Client: A phenylalanine sits on a strand of my target, inositol-phosphate phosphatase, right under my minibinder.

The target sequence: MMGSAALNMCTVAAGEADAYFAYTIHCWDMAAGKIIVEEAGGTCIDSEGGDLDIMSRRVICSSSPALAKTLSRELKHIRCPRDE

The starting binder: QPEHEEDEEDSIHEVLIRRRGPSTVEIEGNRVTITLSRENAKGVEAKINKKGTLTITTPDGKTHTIPAKKYLPLLKNMINVAIKVIAKLIALEQ

Consultant: That is target Phe21. The binder pairs its second strand with that strand and lays a helix alongside. Nothing here has been made or tested; structures and binding effects alike are predictions.

Client: Binder His13 pairs with target Tyr23, Ile17 with Asp18 and Ala19, and Met78 rests on Phe21 and Tyr23. Does H13F/I17V/M78V strengthen or weaken the predicted grip?

Consultant: It weakens it. Backbone pairing survives and Val78 adds target Leu75, but binder Leu74 leaves Tyr23. The shorter valines may fill the interface less well.

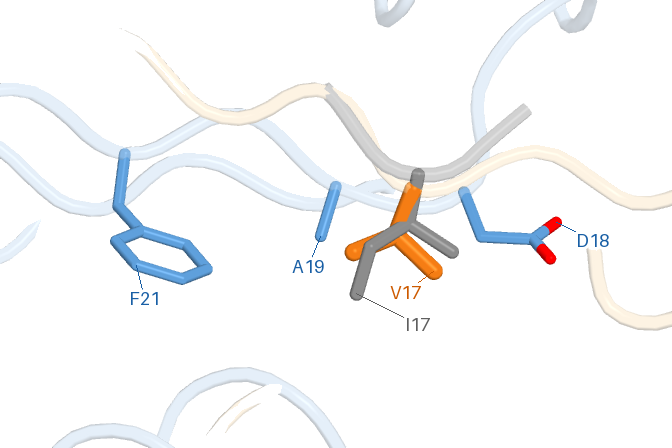
I17V by target Asp18, Ala19 and Phe21, with the old side chain gray, the new orange and the target blue. In every panel, a dashed line is a polar contact in that particular model; some don't hold up in repeat predictions, and the text doesn't count them.

Client: Binder Leu16 lies against target Asn8, Ala17 and Tyr20. Does L16T/M78I improve or worsen predicted binding?

Consultant: It worsens it. Ile78 keeps both aromatic partners, while Thr16 only grazes the target, so lost hydrophobic cover is a plausible cause.

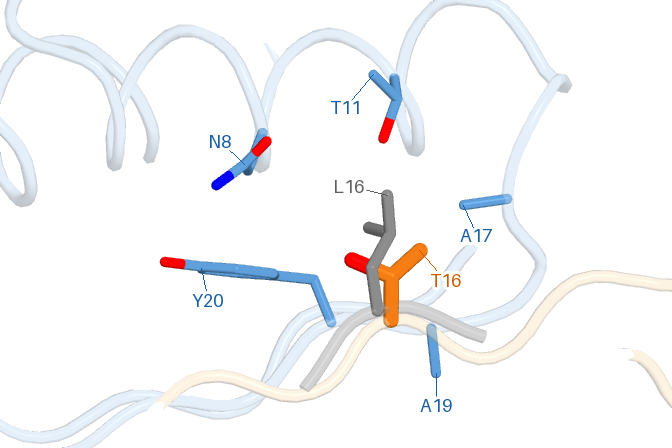
L16T by target Asn8, Ala17 and Tyr20.

Client: Binder Arg19 forms a salt bridge with target Asp18, and Lys84 with Glu74. Which way does R19Q/K84P move expected binding?

Consultant: It stays about level. Gln19 hydrogen-bonds to Asp18 and Pro84 has no steady contact, suggesting neither bridge is essential.

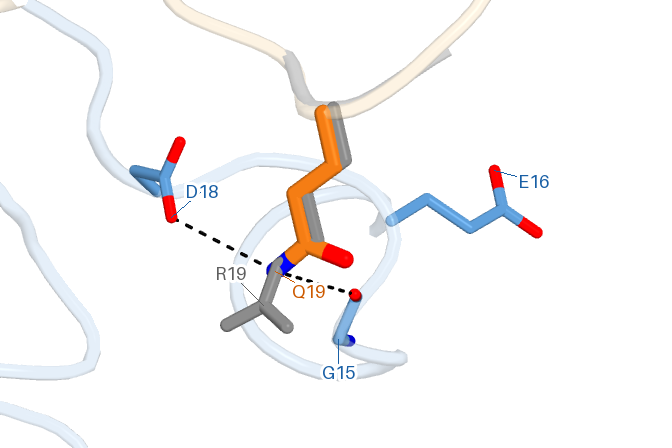
R19Q by target Gly15, Glu16 and Asp18.

Client: Binder Ser11 bonds through its backbone to target Thr24, and Glu14 hydrogen-bonds to Asn8 and Tyr20. Does S11A/E14S/K84E tighten or loosen the modelled complex?

Consultant: Neither, really. Ala11 keeps the backbone bond and Ser14 still bonds to Tyr20. Even placing Glu84 near the like charge of target Glu74 seems tolerated.

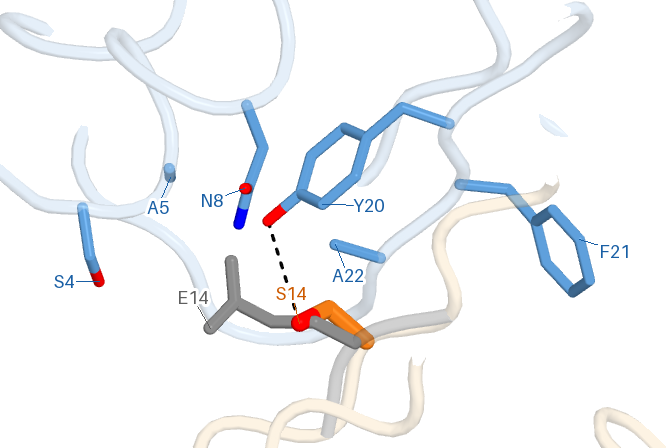
E14S by target Asn8, Tyr20 and Ala22.

Client: At those same two loop positions, 11 and 19, how does S11L/R19K affect the computed favourability of binding?

Consultant: It is essentially unaffected. Lys19 gives up the salt bridge, but both positions keep their bonds involving backbone, which probably matter more here.

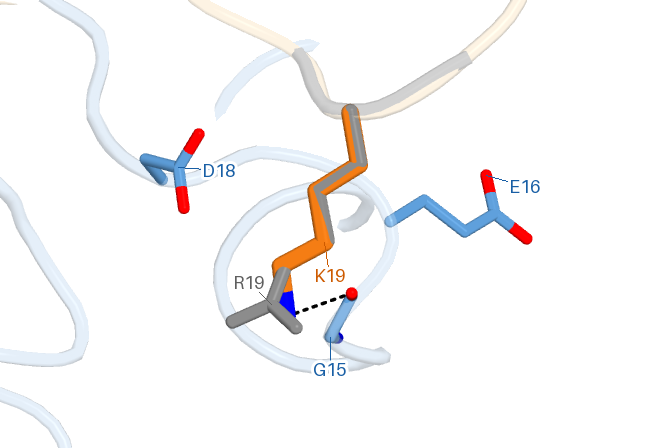
R19K by target Gly15, Glu16 and Asp18.

Client: Binder Ile12 just brushes target Tyr23, Thr24 and Ile25, while Asn77 bonds to the Lys76 backbone. What does I12L/N77H do to the predicted grip?

Consultant: It strengthens it, and this becomes the current lead. Leu12 settles on target Ile25, His77 keeps the bond and adds Leu75, and binder Ile17 reaches Leu71. Fuller packing probably helps, though neither substitution is isolated.

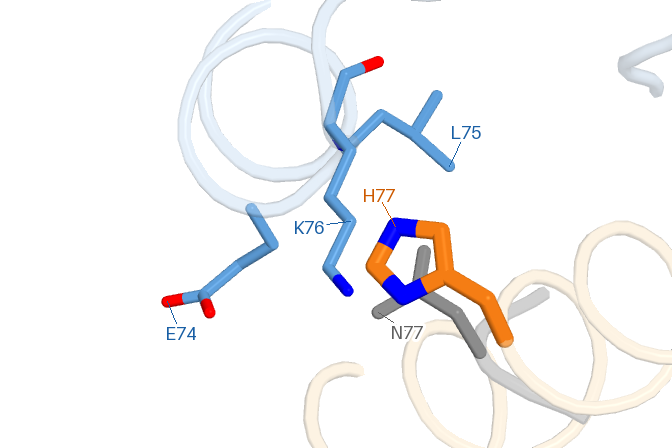
N77H by target Glu74, Leu75 and Lys76.

Client: Binder Asp7 has no steady partner, Leu12 touches target Ile25, and His13 pairs with Tyr23. Is D7I/L12T/H13Y predicted to improve or worsen binding?

Consultant: To improve it, so all three join the current lead. Thr12 keeps Ile25 and hydrogen-bonds to the target's Thr24 backbone, perhaps securing the strand's end. Tyr13 pairs as before and Ile7 stays clear; the credit cannot be divided.

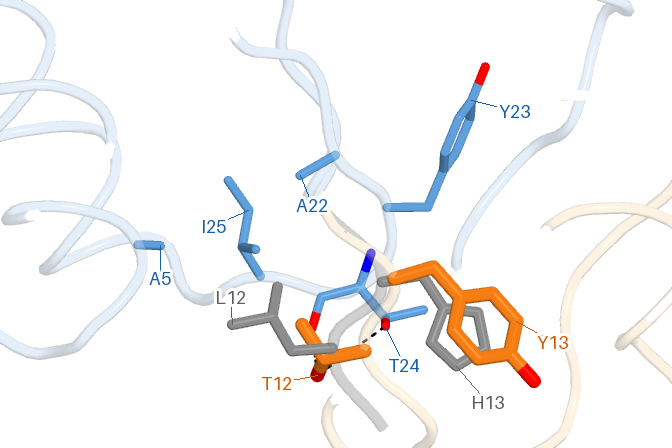
L12T and H13Y by target Tyr23, Thr24 and Ile25.

Client: Binder Glu3, Lys51 and Leu75 make no lasting target contact. Where does E3S/K51D/L75G take expected binding?

Consultant: Sharply downward. The replacements make none either, and binder Ile17 loses target Leu71. Contacts hardly explain so large a drop; glycine may destabilize the binder's helix.

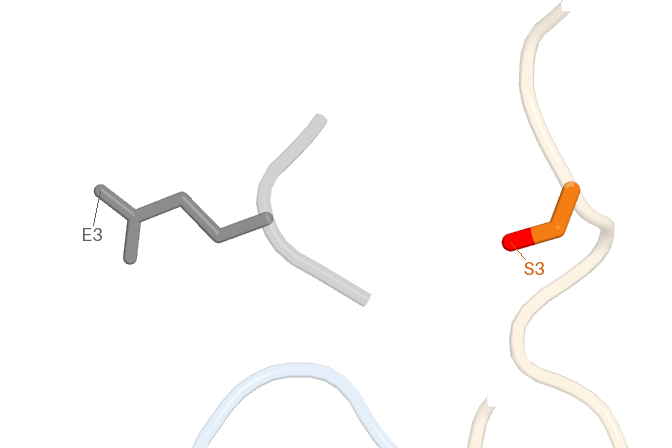
E3S, with the old binder laid onto the new pose and no target residue close enough to draw.

Client: Binder Glu14 bonds to target Asn8 and Tyr20, and Ala82 touches Phe21. Does E14D/A82Q tighten or loosen the modelled complex?

Consultant: It loosens it. Both positions keep their partners, but binder Ile17 loses its packing on Ala19 and Leu71. Glutamine may crowd Phe21, or the shorter aspartate may shift the strand.

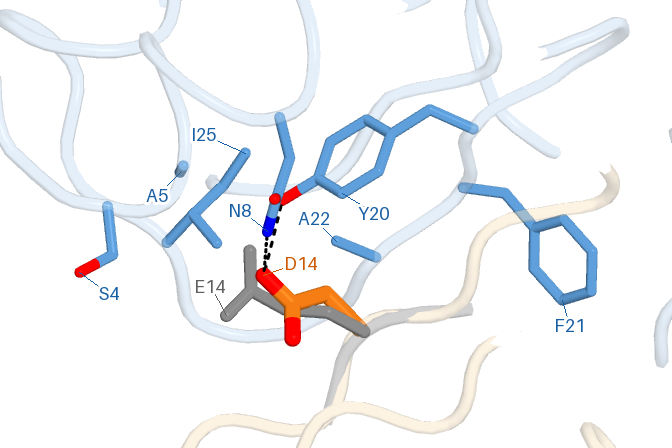
E14D by target Asn8, Tyr20 and Ala22.

Client: Binder Leu74 covers target Tyr23 and Ile78, Met78 covers Phe21 and Tyr23, and Val81 meets Glu74 and Leu75. How favourable is computed binding after L74A/M78Y/V81H?

Consultant: Far less favourable. Ala74 loses Tyr23, Tyr78 loses Phe21, and His81 loses Leu75 despite bonding to the Glu74 backbone. The helix's hydrophobic fit is probably disrupted.

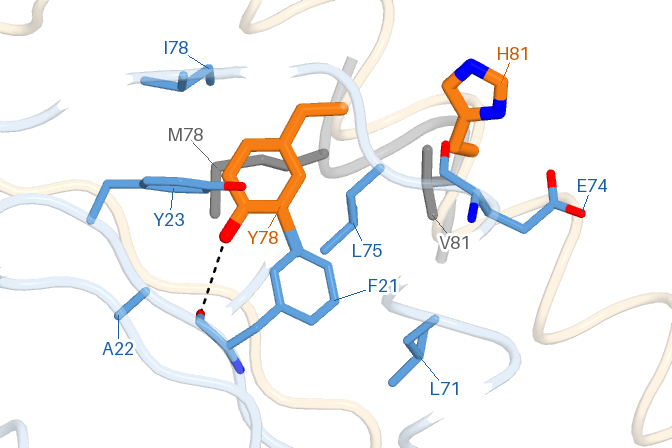
M78Y and V81H by target Phe21, Tyr23, Glu74 and Leu75.

Client: Binder Leu89 rests on target Leu67. Does M78V/L89I strengthen or weaken the predicted grip?

Consultant: It weakens it. Ile89 keeps Leu67 and adds Asp18, but Val78 trades Tyr23 for Leu75, and binder Leu74 also leaves Tyr23. Uncovering that ring may be the cost.

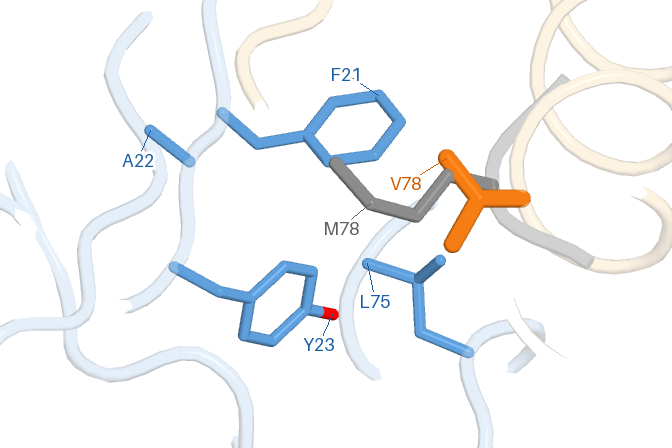
M78V by target Phe21, Tyr23 and Leu75.

Client: Binder Glu6 has no steady partner. Does E6K/L89M improve or worsen predicted binding?

Consultant: It looks neutral. Met89 keeps target Leu67, and Lys6 comes near target Arg79, a like charge perhaps softened by solvent.

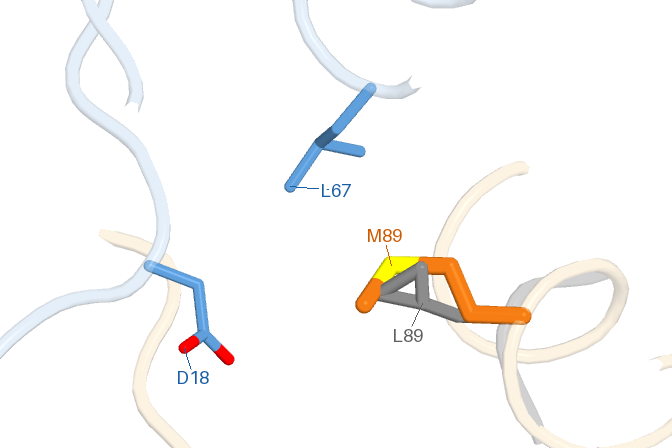
L89M by target Asp18 and Leu67.

Client: Binder Ile17 now lies against target Ala19 and Leu71, and Glu14 retains its hydrogen bonds. Which way does E14Y/I17S move expected binding?

Consultant: Downward. Tyr14 spreads onto target Ala5 and Ile25 but loses those bonds, while Ser17 swaps hydrophobic packing for a bond to Asp18. Either loss could be responsible.

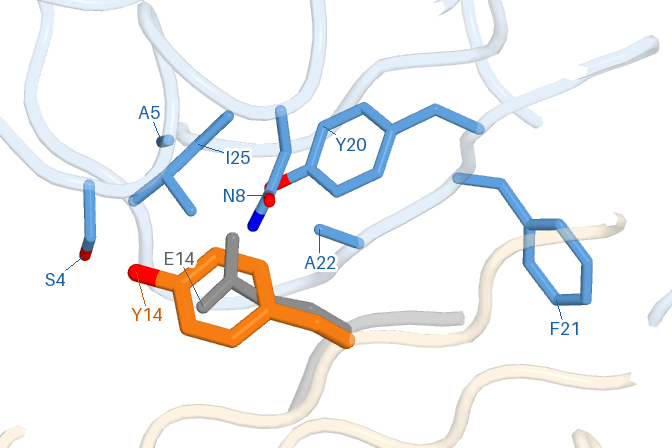
E14Y by target Ala5, Asn8, Tyr20 and Ile25.

Client: Binder Thr12 bonds to target Thr24, and Leu89 still touches Leu67. Does T12I/L89A tighten or loosen the modelled complex?

Consultant: It is little changed. Ile12 only skims the target and Ala89 loses contact. Both positions seem forgiving, which cautions against crediting Thr12 for the earlier gain.

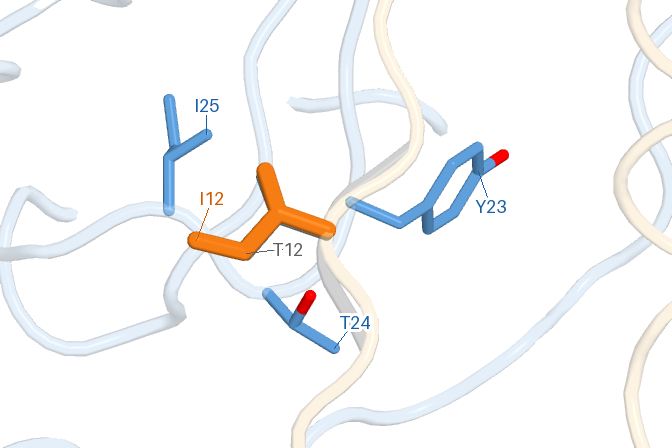
T12I by target Tyr23, Thr24 and Ile25.

Client: Neither binder Glu5 nor Glu6 holds the target steadily. How does E5D/E6V affect computed favourability?

Consultant: Hardly at all. Asp5 pairs with the backbone of target Arg79, and Val6 touches Arg79 and Pro81. These peripheral contacts apparently add little.

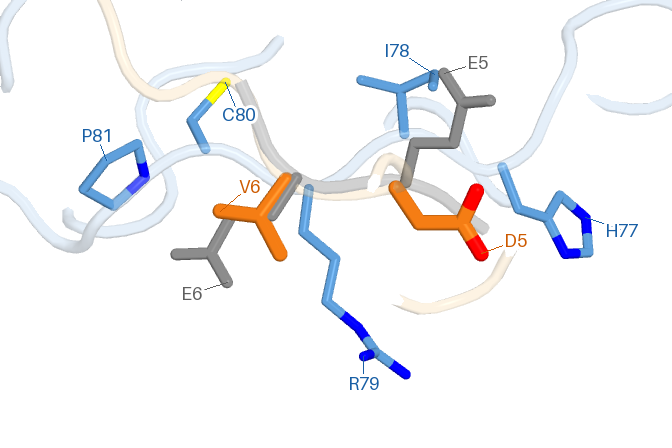
E5D and E6V by target Arg79 and Pro81.

Client: With binder Glu14 on target Asn8 and Tyr20, and Met78 on Phe21 and Tyr23, what does E14D/M78F do to the predicted grip?

Consultant: It weakens it. Asp14 keeps its bonds and Phe78 adds target Leu75 and Ile78, yet binder Leu74 loses Tyr23 and Ala82 loses Phe21. The rigid ring may displace its neighbours.

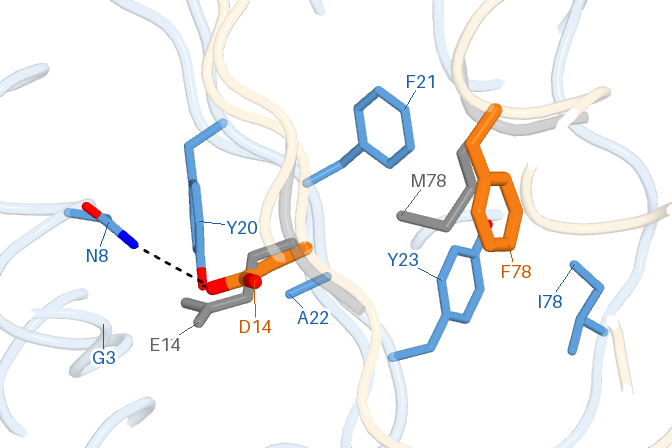
E14D and M78F by target Asn8, Tyr20, Phe21 and Tyr23.

Client: Binder Val85 sits against target Thr70 and Leu71, while Glu5 is free. Does E5G/V85R improve or worsen predicted binding?

Consultant: It worsens it. Gly5 pairs with target Arg79, but Arg85 exchanges Leu71 for Leu67, and binder Ile17 loses Leu71 too. A long, charged side chain probably suits this hydrophobic spot poorly.

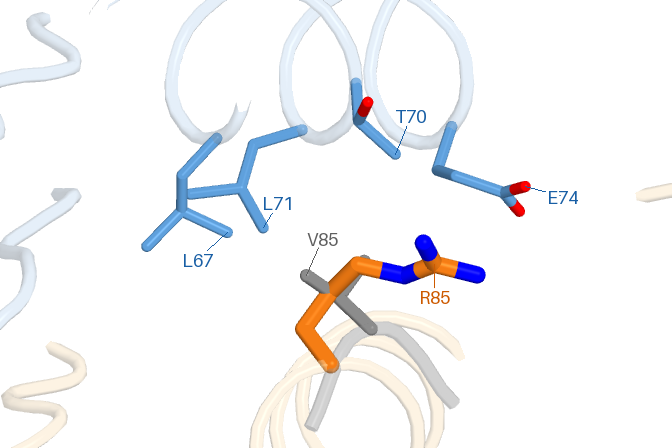
V85R by target Leu67, Thr70 and Leu71.

Client: Binder Val81 and Lys84 both meet target Glu74, beyond Met78 on the aromatic pair. Which way does M78F/V81L/K84Y move expected binding?

Consultant: Downward. Phe78 again spreads wider and Leu81 reaches target Leu71, but Tyr84 loses contact, binder Ile17 leaves Leu71 and binder Leu74 leaves Tyr23. Extra bulk may push the helix out of place.

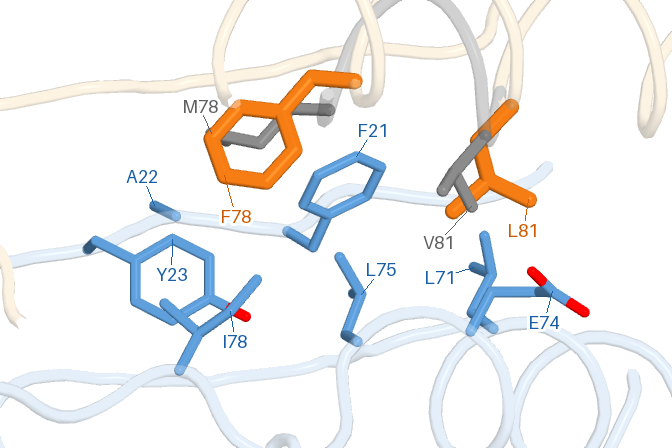
M78F and V81L by target Phe21, Tyr23, Leu71 and Leu75.

Client: Which design comes out best?

Consultant: The seventh trial's, carrying D7I/I12T/H13Y/N77H relative to the start. It has a confidently modelled interface and better predicted binding.

Its sequence: QPEHEEIEEDSTYEVLIRRRGPSTVEIEGNRVTITLSRENAKGVEAKINKKGTLTITTPDGKTHTIPAKKYLPLLKHMINVAIKVIAKLIALEQ

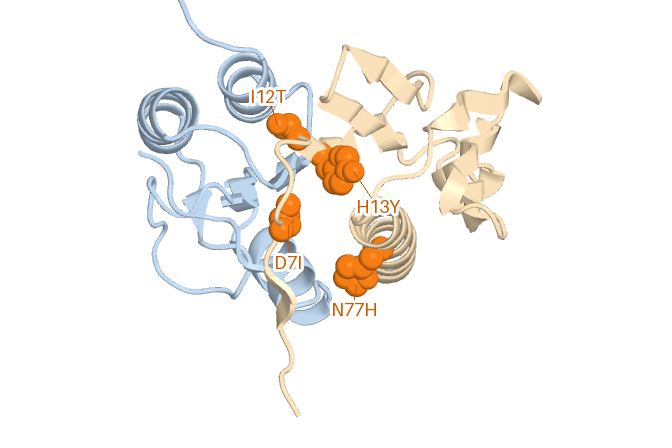
The final complex, with the target pale blue, the binder pale orange and changed side chains as orange spheres.

Client: So what does this target want?

Consultant: The predictions favor backbone pairing from binder positions 13, 15 and 17 to target Tyr23, Phe21, Ala19 and Asp18. Along that strand, they favor hydrophobic Val15, Leu16 and Ile17, and a hydrogen-bonding residue at 14, where glutamate serves and serine seems tolerated.

On the binder's helix, they favor Leu74 and flexible Met78 over the target's aromatic pair, small Ala82 against Phe21, and compact Val81 and Val85 against the target's helix and adjoining loop. His77 and Tyr13 are worth keeping, though each arrived in company. Binder positions 11, 12, 19, 84 and 89 look permissive.

They argue against small polar residues at 16 or 17, arginine at 85, glycine at 75, and rings or β-branched residues at 78. Every trial replacing Met78 fares worse, but always alongside other substitutions, so these warnings remain inferences.